# A minibinder at the surface of Imm1

Our target is the immunity protein Imm1, from Streptomycetaceae.

Target sequence: MVDEHAALDAFKNRCTNAARRLESCIRYLIERISLDESNEDREDNTLDVWLRVGPWKPDVVISLSDLRSVRPWGPGLDSTSFVDGISLVHLPKLPLAWPAEAVDRLDRSEDLPELVWLRITGPIEIDAVAAMVTVYQAMSDDEASVLQ

Starting binder sequence: MSEEEKKERGERALRLFKIDAKEFLEEAKEYIESHKGEDKKDVRKEVMEEAEFFLDKYAAMLKRSGSEEYFKEFKKLKKEFMKKVKEIIKEYL

Every structure and every effect on binding that we discuss is computed, and none is measured.

## The second helix and the target's strands

The binder with Lys57→Phe is predicted to be a far weaker hit than the starting design. This lysine, on the binder's second helix, hydrogen-bonds to the backbone of target Arg27 and lies against target Leu29. With phenylalanine, the model finds no reliable pose. A ring can offer a greasy surface but cannot donate that hydrogen bond, which may be the problem.

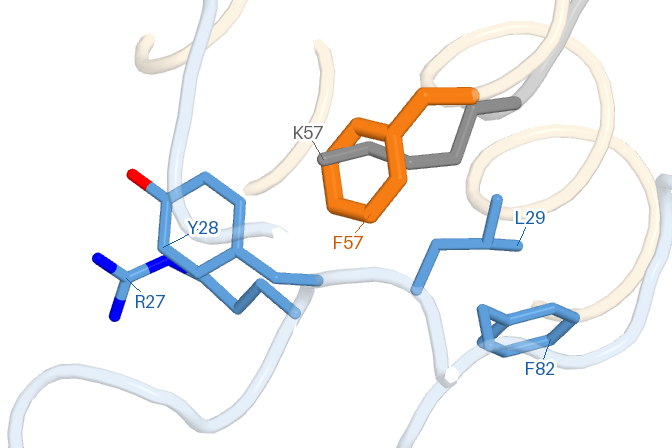
Binder Lys57→Phe beside target Arg27, Tyr28, Leu29 and Phe82, with the old side chain in gray, the new one in orange and the target's residues in blue. Only one of the repeated predictions is pictured each time, with dashes for its possible hydrogen bonds; the text counts only contacts that most of the models share.

We try Tyr58→Phe, one position along, and binding rises, per the model. The tyrosine only grazes target Arg27, whereas phenylalanine rests against it. Elsewhere, binder Arg64 gains a hydrogen bond to the backbone of target Gly122. Removing the hydroxyl perhaps lets the ring settle more comfortably by the arginine. This design becomes the current lead.

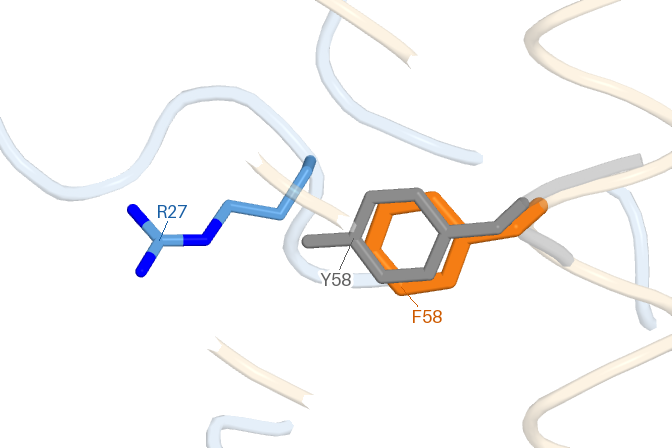
Binder Tyr58→Phe beside target Arg27.

Versus the current lead, Phe53→Tyr with Met61→Gln is predicted to bind far worse. In the lead, Phe53 sits against target Leu29, Arg52 and Ser79, and Met61 covers target Arg27 and Phe82. The new design has no dependable placement. Both substitutions add polarity to packing surfaces on the second helix, a plausible cost, but we cannot divide the blame between them.

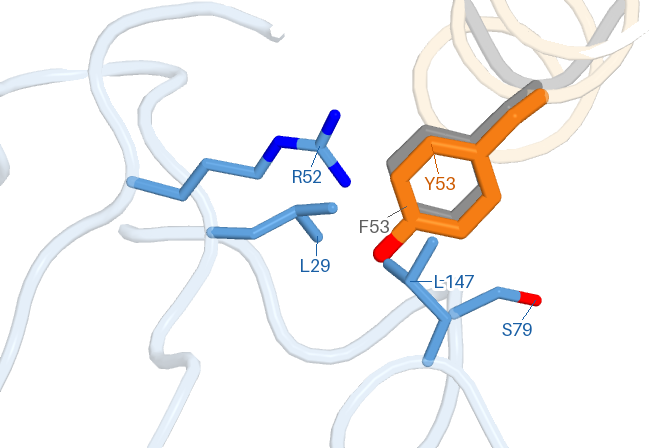
Binder Phe53→Tyr, laid onto the earlier design's pose, with target Leu29, Arg52, Ser79 and Leu147.

## Charged partners across both helices

As for Glu50→Trp, predicted binding suffers badly. This second-helix glutamate forms a salt bridge with target Arg52 while fitting against target Pro55 and Trp56. Tryptophan leaves the model unsure where the binder goes. It removes the negative charge and adds considerable bulk, and either could upset this site.

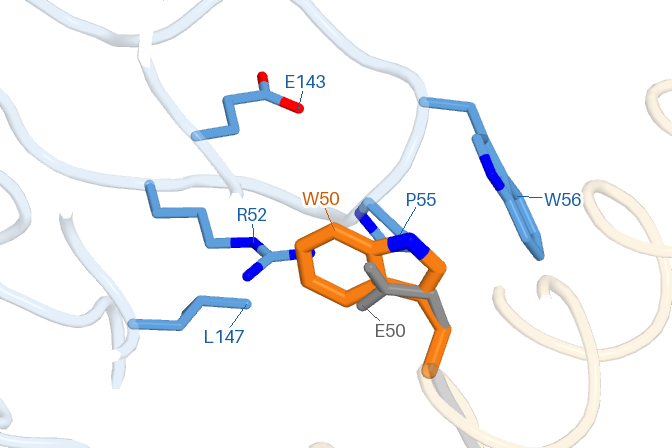
Binder Glu50→Trp, laid onto the earlier design's pose, with target Arg52, Pro55 and Trp56.

The binder with Leu16→Arg, on the first helix, is a far weaker predicted hit than the current lead. Leucine leans on target Arg27, and its replacement yields no trustworthy complex. An arginine has a hydrocarbon stem that welcomes nonpolar neighbours, but bringing another positive charge up to it probably introduces repulsion.

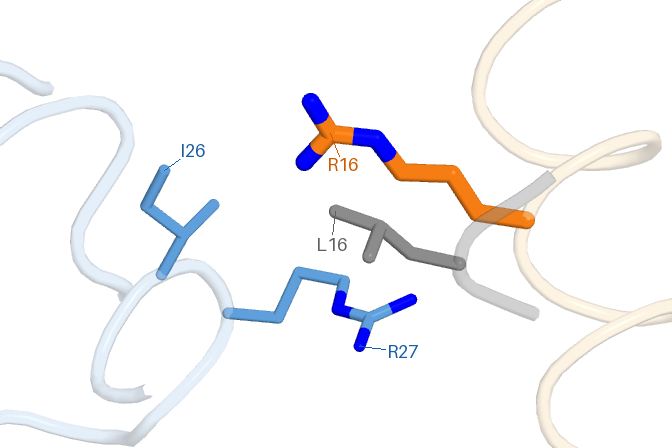
Binder Leu16→Arg near target Ile26 and Arg27.

We try Arg12→Tyr, a turn earlier on that helix, and modelled binding drops steeply. In the current lead, Arg12 holds target Asp84 through both a salt bridge and a hydrogen bond to its backbone. Tyrosine gives these up and merely brushes target Ile26. Binder Lys57 picks up contact with target Phe82, but that apparently cannot make up for the lost polar interactions.

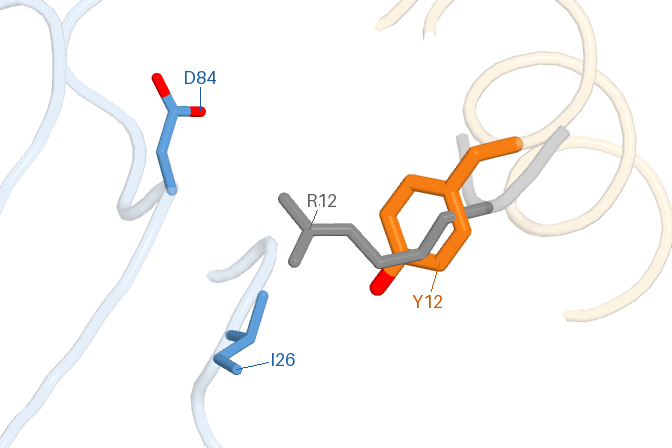
Binder Arg12→Tyr near target Ile26 and Asp84.

Versus the current lead, Glu27→Ile with Lys57→Phe is expected to bind far worse. We need to keep the chains straight here. The binder's Glu27, on the first helix, touches target Trp56 and forms a salt bridge with the target's Lys57. The binder's own Lys57 is the one that reaches the backbone of target Arg27. Both polar side chains become nonpolar, and no convincing pose emerges. Since Lys57→Phe alone did the same to the starting design, we learn little about the isoleucine.

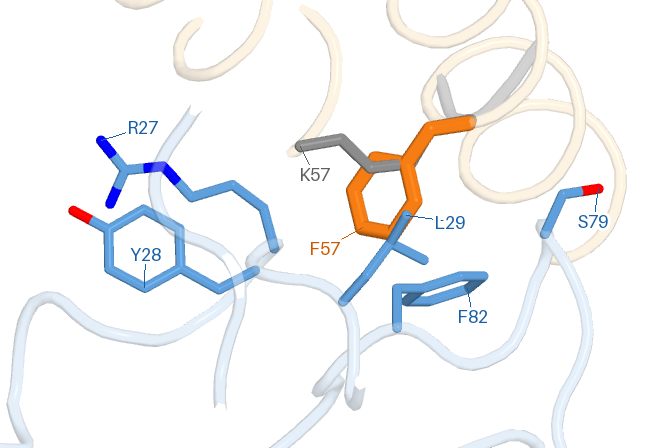
Binder Lys57→Phe, laid onto the earlier design's pose, with target Arg27, Leu29, Ser79 and Phe82.

When it comes to Asp20→Glu, predicted binding suffers greatly. The aspartate, on the first helix, makes a salt bridge with target Arg27, and with glutamate the model cannot place the binder with any certainty. Notice that the charge is unchanged and the side chain is just one methylene longer. The pairing seems to depend on exact reach, though without a pose we cannot see how.

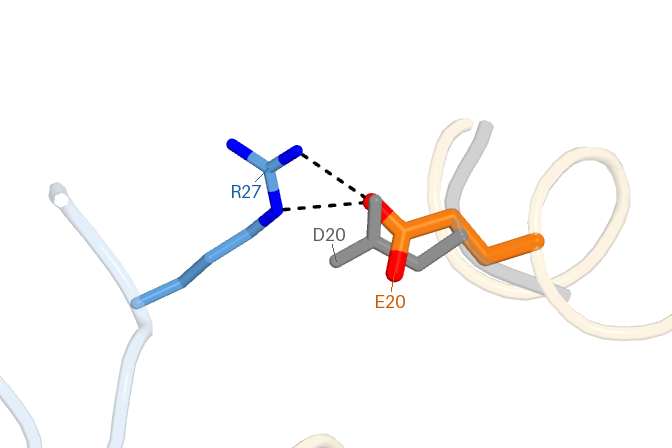
Binder Asp20→Glu beside target Arg27.

## Around the target's Trp56 and Arg52

The binder with Glu27→Asp and Tyr31→Phe is a stronger predicted hit than the current lead. Both positions lie on the first helix, facing the target's Trp56 loop. The shorter Asp27 still touches Trp56 and keeps the salt bridge to target Lys57, though it no longer packs against that lysine. Binder Glu23 now does so. Phe31 keeps the tyrosine's contact with Trp56 and also reaches target Leu147 in this model.

A less polar ring may suit those hydrophobic neighbours, but the substitutions arrive together, so the credit belongs to the pair. We carry both forward in the current lead.

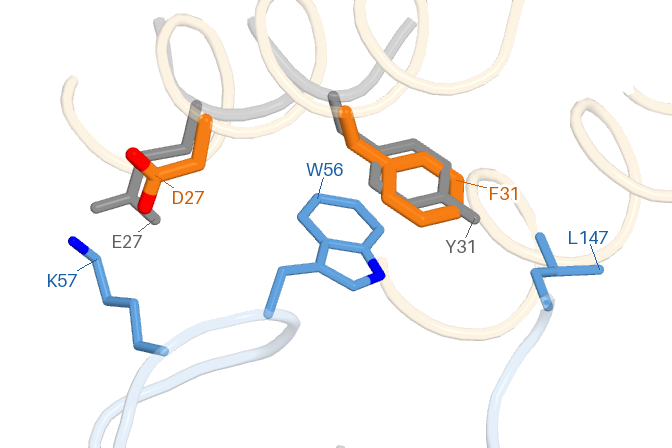
Binder Glu27→Asp and Tyr31→Phe with target Trp56, Lys57 and Leu147.

We try Phe53→Tyr with Phe58→Tyr, and binding drops sharply, per the model. Locally, little changes. Tyr53 meets target Leu29, Arg52 and Ser79 just as phenylalanine does, and either ring at position 58 only skims target Arg27 in this comparison. Farther away, binder Arg12 loses its hold on target Asp84, and binder Arg64 loses its hydrogen bond to target Gly122.

The added hydroxyls may shift how the binder sits, although the local contacts do not explain it. And because this design also undoes an earlier gain at position 58, we cannot single out Tyr53.

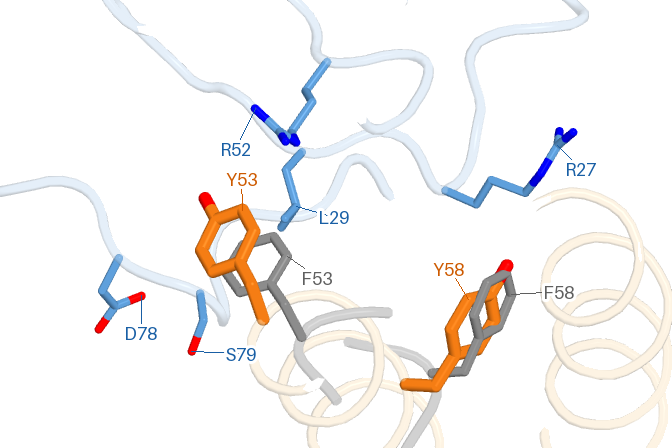
Binder Phe53→Tyr and Phe58→Tyr with target Arg27, Leu29, Arg52 and Ser79.

Versus the current lead, Glu50→Asn binds worse in the prediction. Asparagine preserves the contact with target Pro55 and Trp56, but the salt bridge to target Arg52 becomes a neutral hydrogen bond. The loss is plain, though milder than with tryptophan. Together, these results suggest that a compact polar group can hold the site, and that a negative charge holds it better.

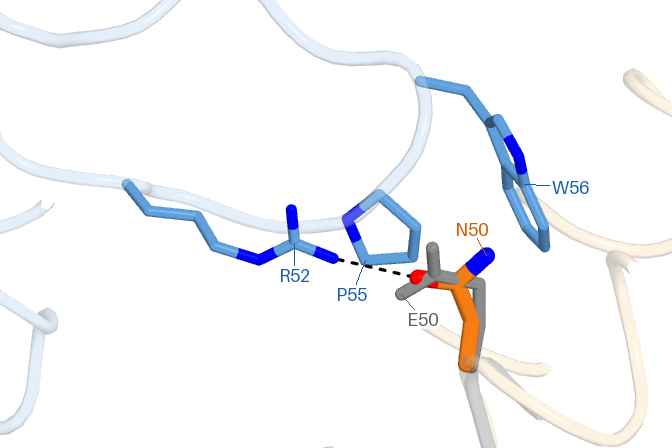
Binder Glu50→Asn with target Arg52, Pro55 and Trp56.

## The surface from Phe82 to Arg27

With Asp20→Glu and Arg64→Ser, predicted binding suffers heavily. Glu20 keeps no stable contact with the target, so the salt bridge to target Arg27 is gone. Arg64, on the second helix, spans target Phe82, Gly122 and Pro123 and hydrogen-bonds to the Gly122 backbone, whereas little serine hardly reaches Phe82. Binder Arg12 also lets go of target Asp84, and binder Glu23 stops packing against target Lys57.

Leaving the Phe82 patch uncovered looks costly. But Asp20→Glu was very damaging by itself in an earlier lead, so the serine's share is uncertain.

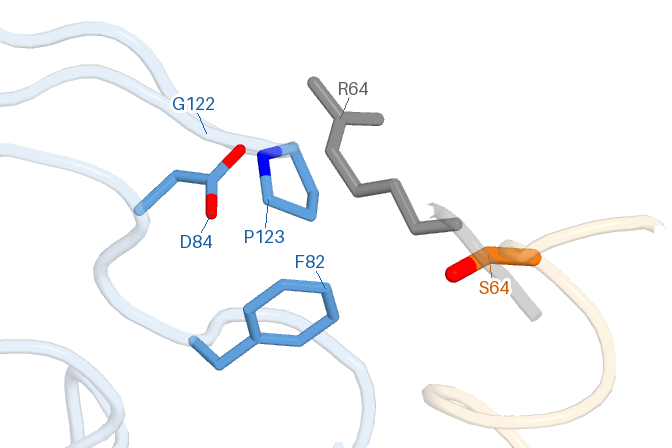
Binder Arg64→Ser with target Phe82, Asp84, Gly122 and Pro123.

The binder with Phe53→Glu is a far weaker predicted hit than the current lead. You might expect an acid to suit nearby target Arg52, yet glutamate makes only glancing contact with it and abandons target Leu29 and Ser79. Binder Lys57 loses the target's Arg27 backbone and Leu29, moving against Phe82. Binder Arg64 finds the backbone of target Thr80, while binder Arg12 loses its salt bridge to target Asp84. The ring probably helps seat the whole helix, in a way that a nearby opposite charge does not.

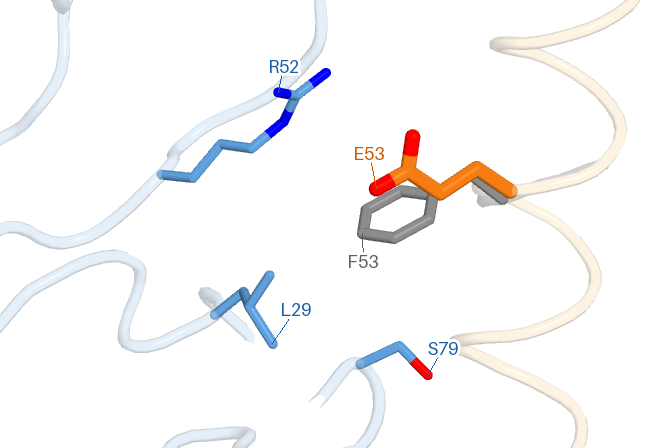
Binder Phe53→Glu with target Leu29, Arg52 and Ser79.

We try Arg64→Tyr, and modelled binding rises. Tyrosine gives up the arginine's hydrogen bond to target Gly122, but it still covers target Phe82, Gly122 and Pro123, and adds contact with target Asp84. Aromatic rings often stack well against proline and phenylalanine, so a broad, rigid face may be worth more here than that hydrogen bond. This design takes over as the current lead.

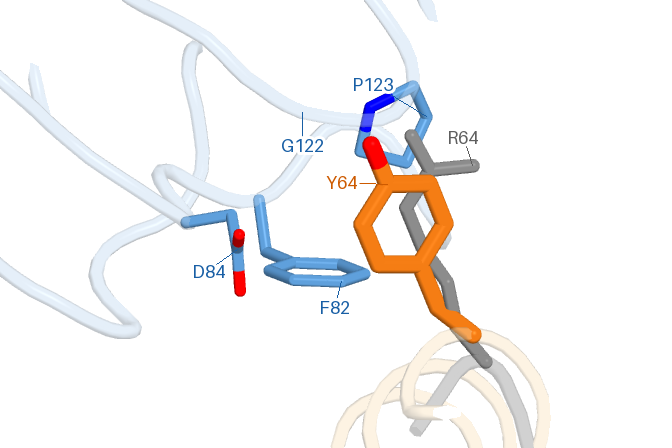
Binder Arg64→Tyr with target Phe82, Asp84, Gly122 and Pro123.

Versus the current lead, Leu16→Phe is predicted to bind about equally well. The ring keeps leucine's contact with target Arg27 and extends to target Ile26, without a clear benefit. Set beside the arginine result, this suggests that the position prefers a nonpolar side chain but allows some freedom in size. We keep the leucine.

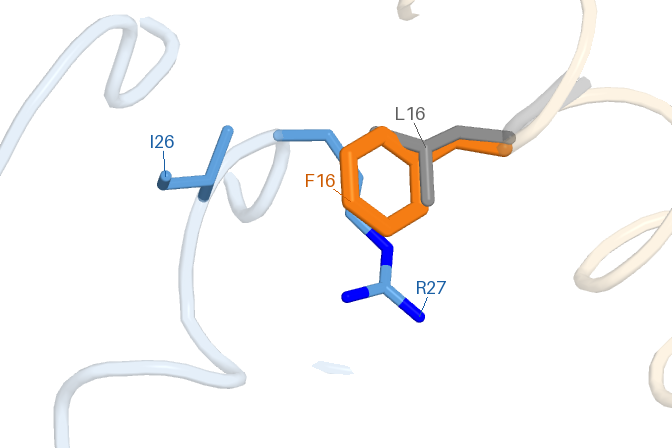
Binder Leu16→Phe with target Ile26 and Arg27.

On the matter of Tyr64→Lys, predicted binding suffers severely. Of the surface that tyrosine covers, lysine retains only target Phe82, giving up Asp84, Gly122 and Pro123. Binder Arg12 also slips away from target Ile26. Arginine and tyrosine both end in a flat group that can lie across this patch and lysine does not, so shape seems to matter more than positive charge.

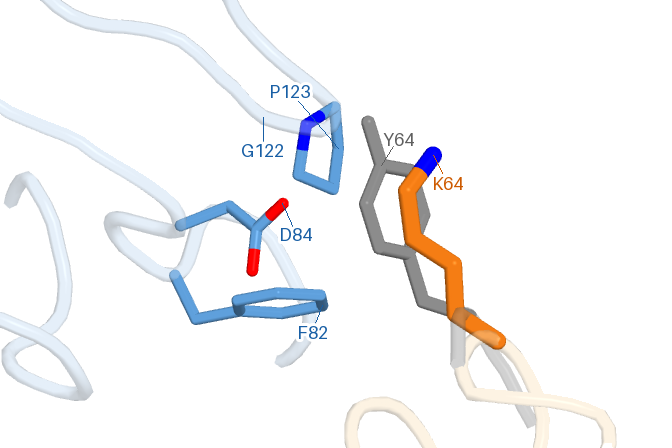
Binder Tyr64→Lys with target Phe82, Asp84, Gly122 and Pro123.

## The interface as a whole

The best design overall carries Glu27→Asp, Tyr31→Phe, Tyr58→Phe and Arg64→Tyr. It is predicted to bind far better than the starting design, and the model is confident of its interface.

Final binder sequence: MSEEEKKERGERALRLFKIDAKEFLEDAKEFIESHKGEDKKDVRKEVMEEAEFFLDKFAAMLKYSGSEEYFKEFKKLKKEFMKKVKEIIKEYL

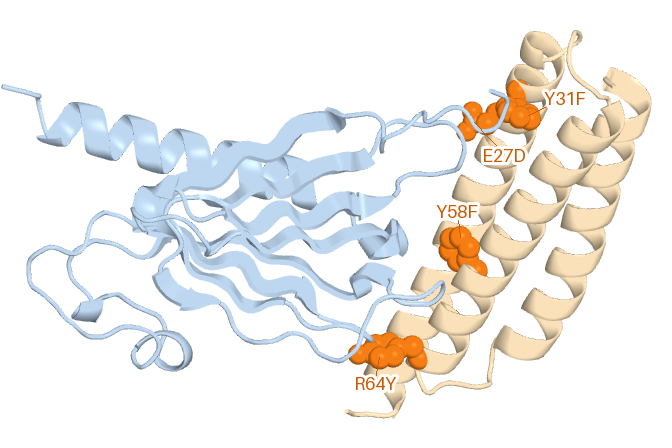
The whole final complex, with the target in pale blue, the binder in pale orange and the side chains that differ from the start as orange spheres.

So what does Imm1 want from a binder? The predictions favor precisely placed charges. These are binder Asp20 against target Arg27, Glu50 against target Arg52, and Arg12 against target Asp84. They also favor Lys57 on the binder, where it can hydrogen-bond to the target's Arg27 backbone.

Among those polar anchors, the predictions favor aromatic and nonpolar surfaces. Binder Phe53 covers target Leu29, Arg52 and Ser79, and Tyr64 covers the patch formed by target Phe82, Gly122 and Pro123. Target Arg27 is flanked by binder Phe58, Met61 and a leucine or phenylalanine at position 16. At the target's Trp56 loop, the favored combination is Phe31 with Asp27, which pairs with target Lys57. Binder Phe24, Ala28, Glu46 and Val47 also surround Trp56, though we have not varied them.

The predictions argue against swapping the polar anchors for rings, lengthening the acid at position 20 or neutralizing the one at 50. They also disfavor arginine at 16, glutamate at 53 and lysine at 64. At each site, they favor a side chain whose reach and shape fit the target as well as its charge does.